# Designing a nanobody against an Hpt domain-containing protein

The target is an Hpt domain-containing protein from Acetobacteraceae.

Target sequence: MSAIDPEIAGQLATDLPRDVFRTIVQTFEVDLARLVSEMIAAVKANDLEEYRRGAHGLAGAAGAIGARDLERAARRAMDPKDQTPPVTMIRDIGSLAQAALTELSALAREG

Starting nanobody, numbered sequentially along the chain: EVQLVESGGGLVQPGGSLRLSCAASGRTLMRFAMGWYRQAPGKGRELVAGIDRTGGSIGYADSVKGRFTISRDNAKNTLYLQMNSLRPEDTAVYYCAFNVGGFSSLKIDEYYYWGQGTLVTVSS

The predicted pose of the binder on its target:
């Protein structure tokens, strides 16, 4: 059900000062938007190297905050042997990113 | 409060070696990519080395490639920088930081939580 691993979310919310946690969530939101936009632009330019570089960045960010489904999708997108069309991957990643952002934003407002 | 504490700096002669450590006050920061930055007197902050969460991806500034080695021990909540063949231009305060944006970018504005720094002086 959760887009964010609840154990990891709990650790982040508990162990970090409130303003640091809010900054991390805000930065993640900005980074997701930037990375997805860069991947879209890379697909339009037929630049698979840049597409996979964006996916690598996304996998790292998603892994850090416990967005496991998003991390898995990003790792598939960074894998040059994966045959999924980039347009399909970007659509799936966008949906997963939105779900993760919704959960993180709610956690940041609570804290 | 979660903190990063750097140590291992000191005065060393050119050609010498030092090993820097960065202790995180818990496992939470070890979930992120981490890096070492340095700031020499009168200069801006320079990213020296970065390492992803698992150690699978590592990057170095050209100025230190081949001489410095970054590593991490997630079980000990510690990041390391082994500095060999030190030169006077390596003189700086060295900081560790974490990065939520992943490893592949060596941009200073992607690192968000800084330690107090440890001074390295390379002088004959």
């Amino acid at each position: 059900m959760s887009a964010i691993d609840p154990e990891i979310a709990g650790q982040l919310a508990t162990d970090l000062p409130r303003d640091v946690f809010r900054t991390i969530v805000q930065t993640f939101e900005v980074d997701l938007a930037r990375l997805v936009s860069e991947m879209i632009a890379a697909v339009k330019a037929n630049d698979l190297e840049e597409y996979r570089r964006g996916a690598h960045g996304l996998a790292g960010a998603a892994g850090a905050i416990g967005a496991r489904d998003l991390e898995r999708a990003a790792r598939r997108a960074m894998d040059p042997k994966d045959q999924t069309p980039p347009v399909t991957m970007i659509r799936d990643i966008g949906s997963l990113a939105q779900a993760a952002l919704t959960e993180l934003s709610a956690l940041a407002r609570e804290g | 409060e979660v903190q990063l504490v750097e140590s291992g700096g000191g005065l060393v002669q050119p050609g010498g070696s030092l090993r820097l450590s960065c202790a995180a006050s818990g496992r939470t920061l070890m979930r992120f990519a981490m890096g070492w930055y340095r700031q020499a007197p009168g200069k801006g902050r320079e990213l020296v080395a970065g390492i992803d969460r698992t150690g699978g991806s590592i990057g170095y500034a050209d100025s230190v490639k081949g001489r410095f080695t970054i590593s991490r021990d997630n079980a000990k909540n510690t990041l390391y920088l082994q500095m060999n063949s030190l030169r006077p231009e390596d003189t700086a305060v060295y900081y560790c930081a974490f990065n939520v944006g992943g490893f592949s970018s060596l941009k200073i504005d992607e690192y968000y939580y800084w330690g107090q720094g440890t001074l390295v002086t390379v002088s004959s």

All structures and binding outcomes here are computed predictions, and none has been checked by experiment.

## 1. V100A and E110D

In the binder's CDR3, V100 rests against target I24 and T27, while E110 has no steady partner. What does shortening both, with V100A and E110D, do?

Predicted binding is essentially unchanged. A100 keeps target I24 but loses T27, which suggests that valine's extra bulk is dispensable. The starting design remains the incumbent, the best design so far and the basis of the next candidate.

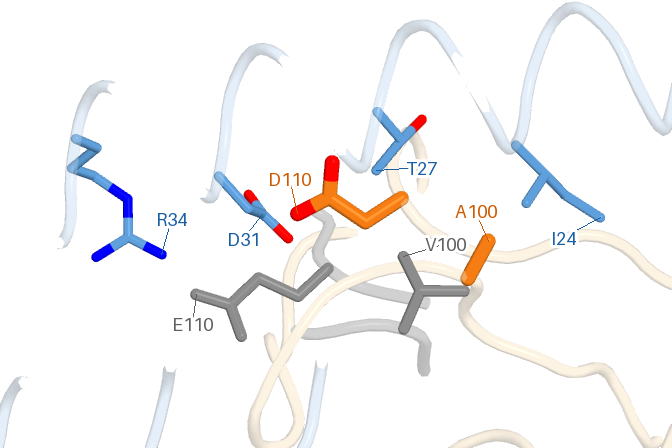
V100A and E110D with target I24, T27, D31 and R34, showing old side chains in gray, new ones in orange and target residues in blue. In every panel, a dashed line is a polar contact in that particular model; some don't hold up in repeat predictions, and the text doesn't count them.

## 2. R31K, G101I and S104V

In CDR1, binder R31 lies against target I8 and hydrogen-bonds to the backbone of G63 and A64. In CDR3, G101 grazes target D31, G57 and A61, and binder S104 makes no lasting contact. How do R31K, G101I and S104V fare?

Together they are predicted to impair binding. The candidate cannot be placed reliably on the target. Lysine may fail to reproduce arginine's hydrogen bonds, or isoleucine may crowd the loop.

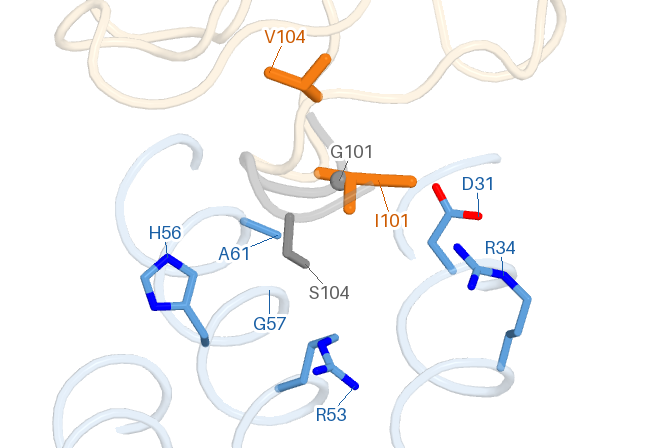
G101I and S104V with target D31, R34, R53, H56, G57 and A61.

## 3. V100A, G102A and L106F

Binder V100 touches target I24 and T27, binder G102 skims target G60 and A61, and binder L106 has no regular partner. What follows from V100A, G102A and L106F, all in CDR3?

This set is predicted to improve binding, and the candidate becomes the incumbent. A100 retains both contacts. A102 settles against target D31 and G57, and its backbone hydrogen-bonds to D31. Alanine may steady the loop while adding little bulk, though no single substitution can be credited.

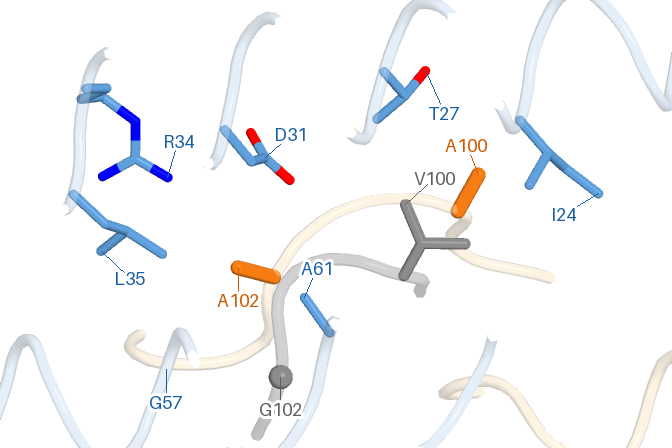
G102A and V100A with target I24, T27, D31, G57 and A61.

## 4. R53L

In CDR2, binder R53 touches target G63 and forms a salt bridge with E71, but also sits near the target's positively charged R75. How does the uncharged replacement R53L compare?

Leucine is predicted to impair binding, so arginine stays. L53 has no steady target contact, and binder F98 loses target V20. Arginine's long reach to the surface around G63 probably outweighs any repulsion.

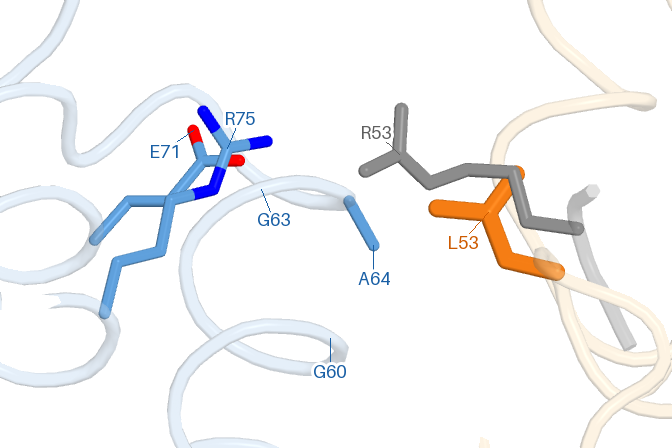
R53L with target G60, G63, A64, E71 and R75.

## 5. S104F

Binder S104 in CDR3 only brushes the target's R53 and G57. What happens when S104F puts an aromatic ring there?

The substitution is predicted to improve binding and joins the incumbent. F104 itself finds no steady partner, but binder F103 gains target D31 and A61, and binder A100 gains target T23. Binder R31 stops packing against target A64, and binder R53 leaves both target E71 and R75. The benefit seems indirect, perhaps through a reshaped CDR3.

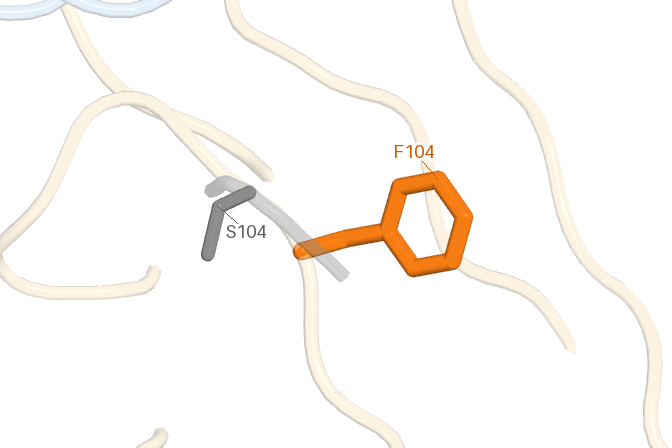
S104F with the old binder laid onto the new pose and no target residue near enough to draw.

## 6. T28V, F32Q and F98P

In CDR1, binder T28 touches target L12, D15 and L16, hydrogen-bonding to D15, while binder F32 nestles among target L12, I24 and A64. F98 in CDR3 meets target V20. What is the effect of T28V, F32Q and F98P?

They are predicted to impair binding severely, and no dependable pose emerges. Polar glutamine is a poor match for a hydrophobic patch, and proline may distort the base of CDR3. Either could contribute.

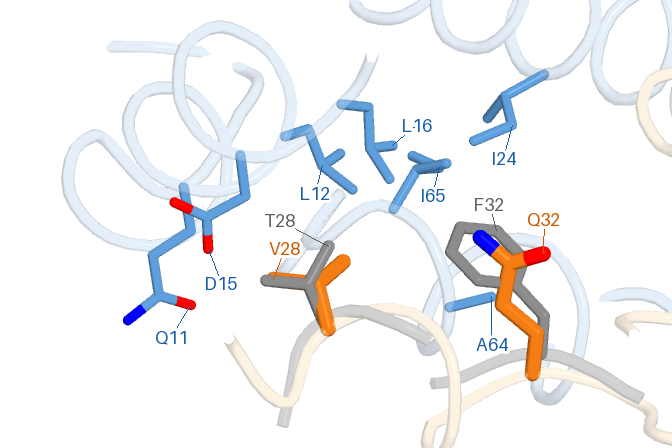
F32Q and T28V, laid onto the earlier design's pose, with target L12, D15, L16, I24 and A64.

## 7. T28V and R31I

Binder T28 hydrogen-bonds to target D15, and binder R31 to the target backbone at G63 and A64. What if T28V and R31I make both side chains hydrophobic?

The pair is predicted to impair binding greatly, leaving the binder's placement uncertain. Neither new side chain can form hydrogen bonds. Losing arginine's hold on the backbone is a plausible cause, although the two substitutions are not tested apart.

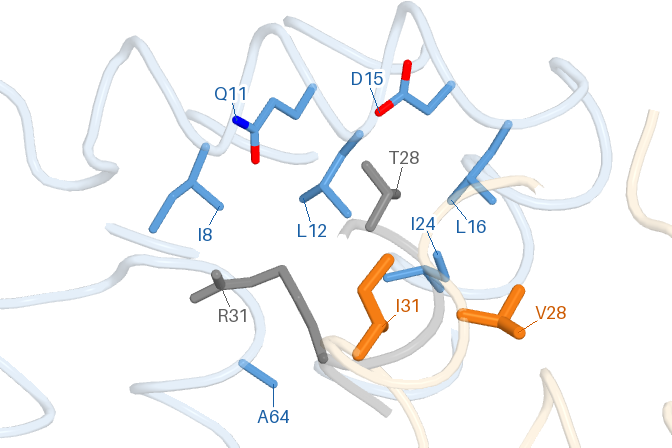
R31I and T28V with target I8, L12, D15, L16 and A64.

## 8. A100V

Binder A100 now sits against target T23 and I24. Does restoring the original valine with A100V matter?

It does: the reversal is predicted to impair binding. V100 touches target I24 and T27, while binder F103 loses target D31 and A61. Binder R53 leaves target A64 and returns to E71 and R75. Alanine made no evident difference in the first candidate, so its advantage probably depends on the altered CDR3 around it.

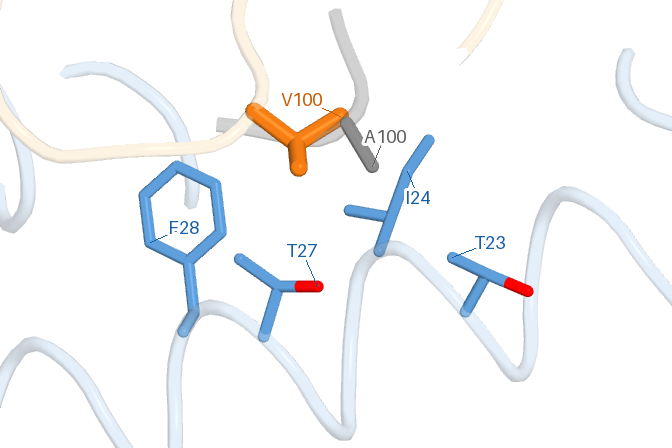
A100V with target T23, I24, T27 and F28.

## 9. R31Q and F32L

Binder R31 holds target I8 and the G63 and A64 backbone, and binder F32 covers target L12, I24 and A64. R31Q keeps a polar side chain and F32L a hydrophobic one. How does this candidate do?

The substitutions are predicted to impair binding. Q31 merely grazes target F28, G63 and A64, and L32 meets target I24 and F28 but misses L12 and A64. Both replacements seem too short, and new contacts elsewhere, such as binder W114 with target L16, do not compensate.

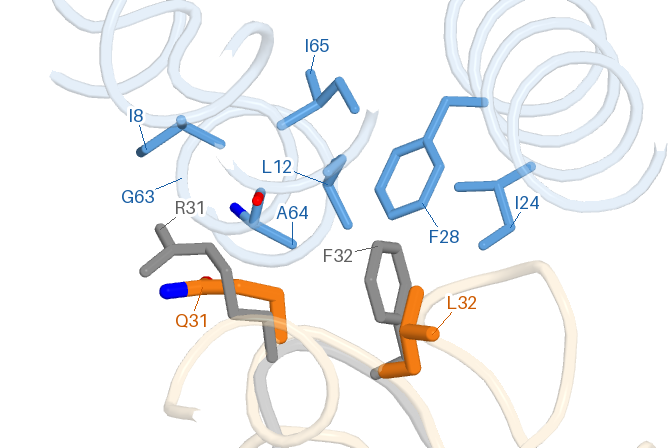
F32L and R31Q with target I8, L12, I24, F28, G63 and A64.

## 10. A102N and F103Y

In the incumbent, A102 lightly touches target G60, A61 and A64, and its CDR3 neighbor F103 lies across target D31, L35, G57 and A61. What comes of adding polar groups through A102N and F103Y?

Doing so is predicted to impair binding sharply. N102 contacts target G60 and A64 and hydrogen-bonds to the G60 backbone, but Y103 has no stable contact. The new bond apparently cannot repay the lost ring packing, whichever substitution displaces the ring.

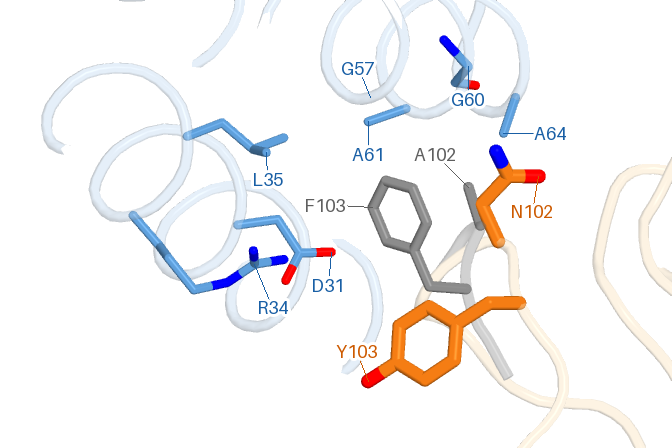
F103Y and A102N with target D31, L35, G57, G60, A61 and A64.

## 11. F32L, F103M and Y112F

Binder F32 covers target L12, I24 and A64, and binder F103 covers target D31, L35, G57 and A61. Y112 in CDR3 touches and hydrogen-bonds to target T23. What do the fairly conservative F32L, F103M and Y112F bring?

The prediction is heavily impaired binding, with no trustworthy pose. Two rings and a hydroxyl disappear together, so hydrophobicity alone may not replace the shape and bonding of the original residues.

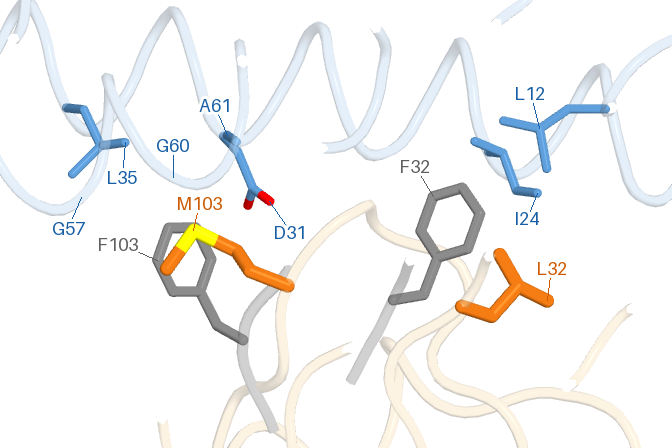
F103M and F32L with target L12, I24, D31, L35, G57 and A61.

## 12. F32W and F103L

Binder F32 sits by target L12 and I24, and binder F103 by target L35 and G57. What if F32W enlarges the first ring while F103L removes the second?

These changes are predicted to impair binding strongly. The modelled complex is too uncertain to yield contacts. Tryptophan might overfill its site, and leucine might lack the flat face suited to lying over a helix glycine.

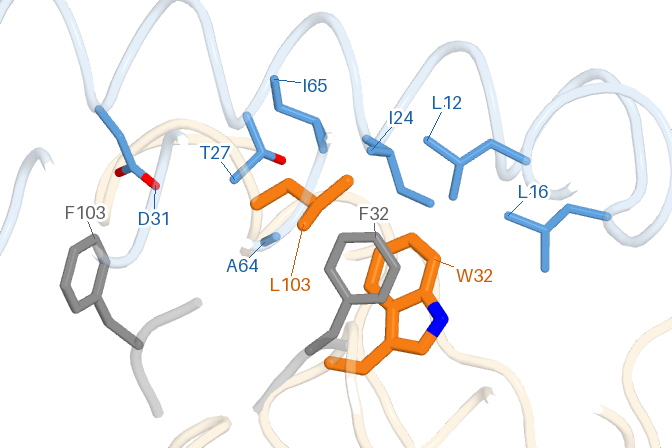
F32W and F103L, laid onto the earlier design's pose, with target L12, I24, D31, A64 and I65.

## 13. R53S, A102P and I108V

Binder R53 rests on target G60, G63 and A64, binder A102 skims target G60, A61 and A64, and I108 in CDR3 has no steady partner. Where do R53S, A102P and I108V lead?

The combination is predicted to impair binding. P102 presses against target G60 and A61, but S53 and V108 make no lasting contact, and binder R31 trades its hydrogen bond to target A64 for simple packing. As with R53L, losing arginine's reach may contribute.

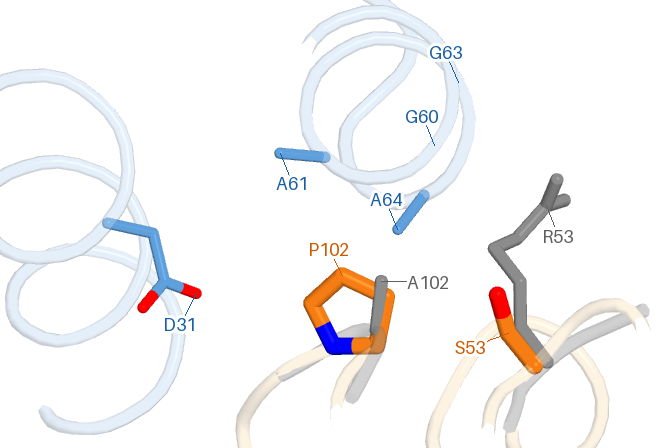
A102P and R53S with target D31, G60, A61, G63 and A64.

## 14. F32Y and F103S

Binder F32 contacts target L12, I24 and A64, and binder F103 spans target D31, L35, G57 and A61. How do the hydroxyl-bearing replacements F32Y and F103S perform?

They are predicted to impair binding by a wide margin. Y32 keeps the same partners, whereas S103 loses its hold, and binder R31 no longer bonds to the target backbone. The missing ring at 103 is a likely cause, though tyrosine's hydroxyl could also disturb CDR1.

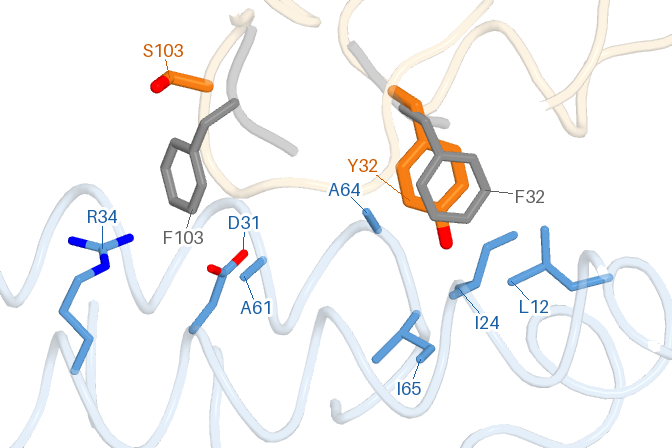
F32Y and F103S with target L12, I24, D31, A61 and A64.

## 15. G101T and A102F

Binder G101 makes glancing contact with target T27 and D31, as binder A102 does with target G60, A61 and A64. What results from enlarging both with G101T and A102F?

Binding is predicted to be greatly impaired. T101 meets target T27, and F102 reaches target F28, A61, A64 and I65, while binder A100 loses target T23 and binder F103 loses target A61. These contacts do not explain so large a decline, though the bulk may strain the loop.

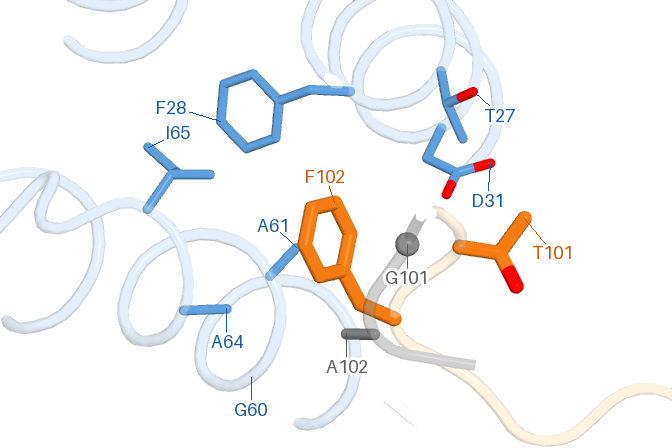
A102F and G101T with target T27, F28, A61, A64 and I65.

## 16. R31W, F32M and G101Q

Binder R31 bonds to the target backbone at G63 and A64, binder F32 lies on target L12, I24 and A64, and binder G101 brushes target T27 and D31. What should be expected of R31W, F32M and G101Q?

The trio is predicted to impair binding severely, and no reliable arrangement is found. Tryptophan cannot mimic arginine's several hydrogen-bond donors, methionine lacks a rigid ring, and glutamine needs more room than glycine. Any of these could matter.

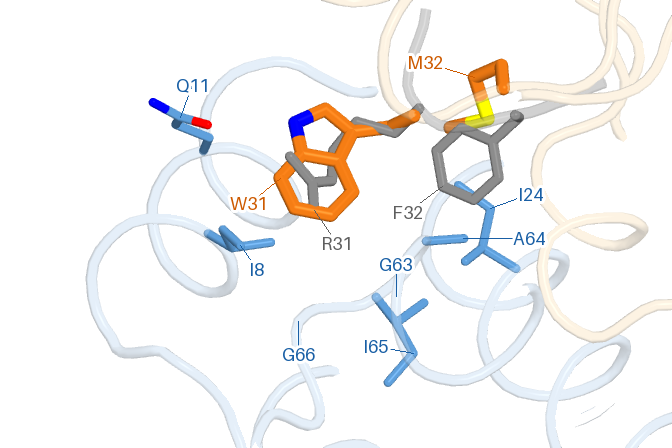
R31W and F32M, laid onto the earlier design's pose, with target I8, I24, G63, A64 and I65.

## 17. F32V and Y112V

Binder F32 reaches target L12, I24 and A64, while binder Y112 leans on target T23 and hydrogen-bonds to it. How does the interface respond to F32V and Y112V?

The two valines are predicted to impair binding drastically. The binder has no well-defined position, so the reason is a guess: valine is probably too short to bridge the hydrophobic patch, and it offers target T23 no hydroxyl.

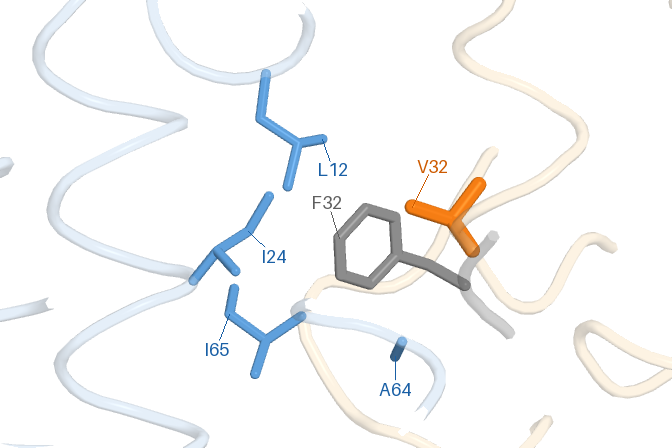
F32V with target L12, I24, A64 and I65.

## 18. R31A, F103A and Y112D

Binder R31 engages target I8, G63 and A64, binder F103 the target surface around G57, and binder Y112 target T23. What do R31A, F103A and Y112D do together?

A large impairment of binding is predicted, with no credible pose. The alanines strip away most of two contacting side chains, and aspartate replaces a ring with a short charged group. Several anchors probably weaken at once.

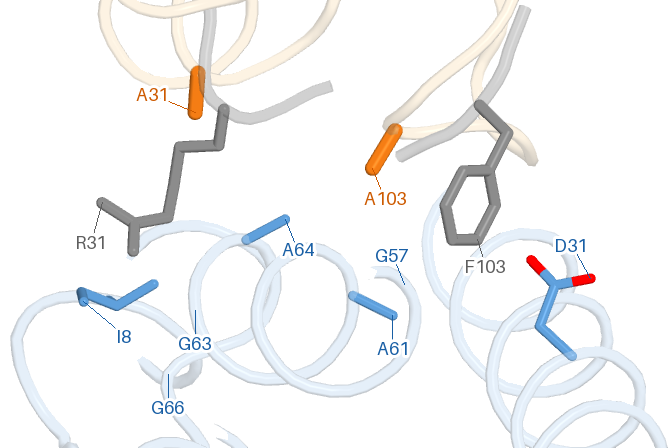
F103A and R31A with target I8, D31, G57, A61, G63 and A64.

## 19. T28I and G56S

Binder T28 touches target L12, D15 and L16 and hydrogen-bonds to D15, while G56 in CDR2 has no consistent contact. How do T28I and G56S fare?

The pair is predicted to improve binding and enters the incumbent. I28 gives up target D15 and lies against Q11, L12 and L16, and binder S56 just reaches target H56. Binder F32 gains target I65, while binder Y112 loses its packing against target T23. Isoleucine's larger hydrophobic surface may suit the two leucines, although G56S could share the credit.

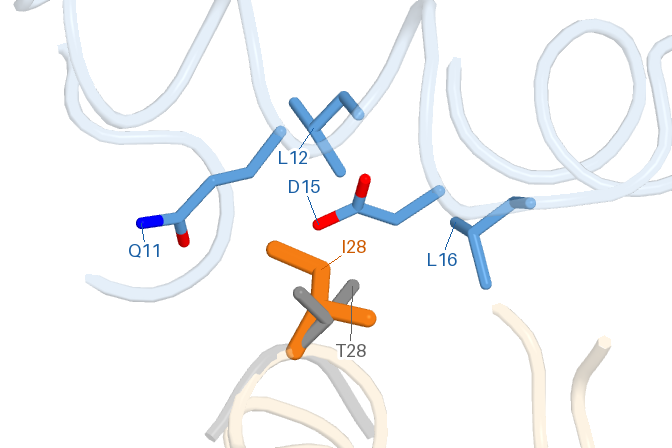
T28I with target Q11, L12, D15 and L16.

## The best design and what the target favors

Candidate 19 is the best overall. It carries T28I, G56S, V100A, G102A, S104F and L106F, has a confidently modelled interface, and is predicted to bind far better than the starting nanobody.

Final sequence: EVQLVESGGGLVQPGGSLRLSCAASGRILMRFAMGWYRQAPGKGRELVAGIDRTGSSIGYADSVKGRFTISRDNAKNTLYLQMNSLRPEDTAVYYCAFNAGAFFSFKIDEYYYWGQGTLVTVSS

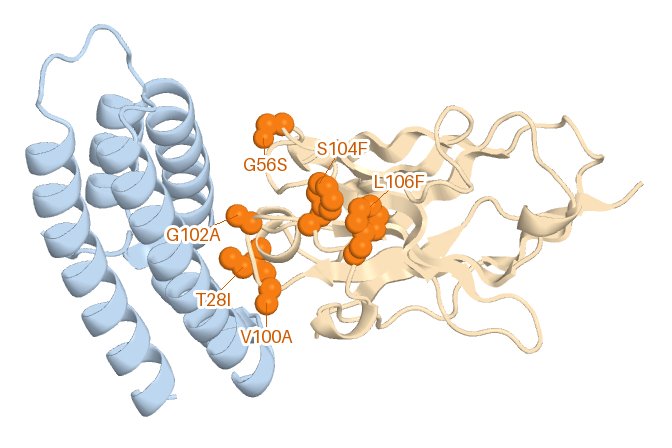
The whole final complex, with the target pale blue, the binder pale orange and side chains that differ from the start as orange spheres.

In CDR1, the predictions favor arginine at 31 for bonding to the target backbone at G63 and A64, and phenylalanine at 32 for the hydrophobic patch of target L12, I24, A64 and I65. Isoleucine at binder position 28 appears to extend that coverage toward target L16. In CDR2 they favor arginine at 53, seemingly for its packing near target G63, since its salt bridge can be lost.

In CDR3, they favor small residues at 100 to 102, followed by phenylalanine at 103 against target D31, L35, G57 and A61. Phenylalanine at binder position 104 helps without any steady contact of its own. Binder F98, Y112 and framework W114 gather around target V20, with Y112 also hydrogen-bonding to target T23.

The predictions argue against adding bulk at binder positions 100 to 102 or replacing binder R31, F32, R53, F103 or Y112, though most of that evidence comes from combined substitutions. They also discourage seeking new contacts at the expense of the backbone bonds made by R31 or the packing of the F32 and F103 rings.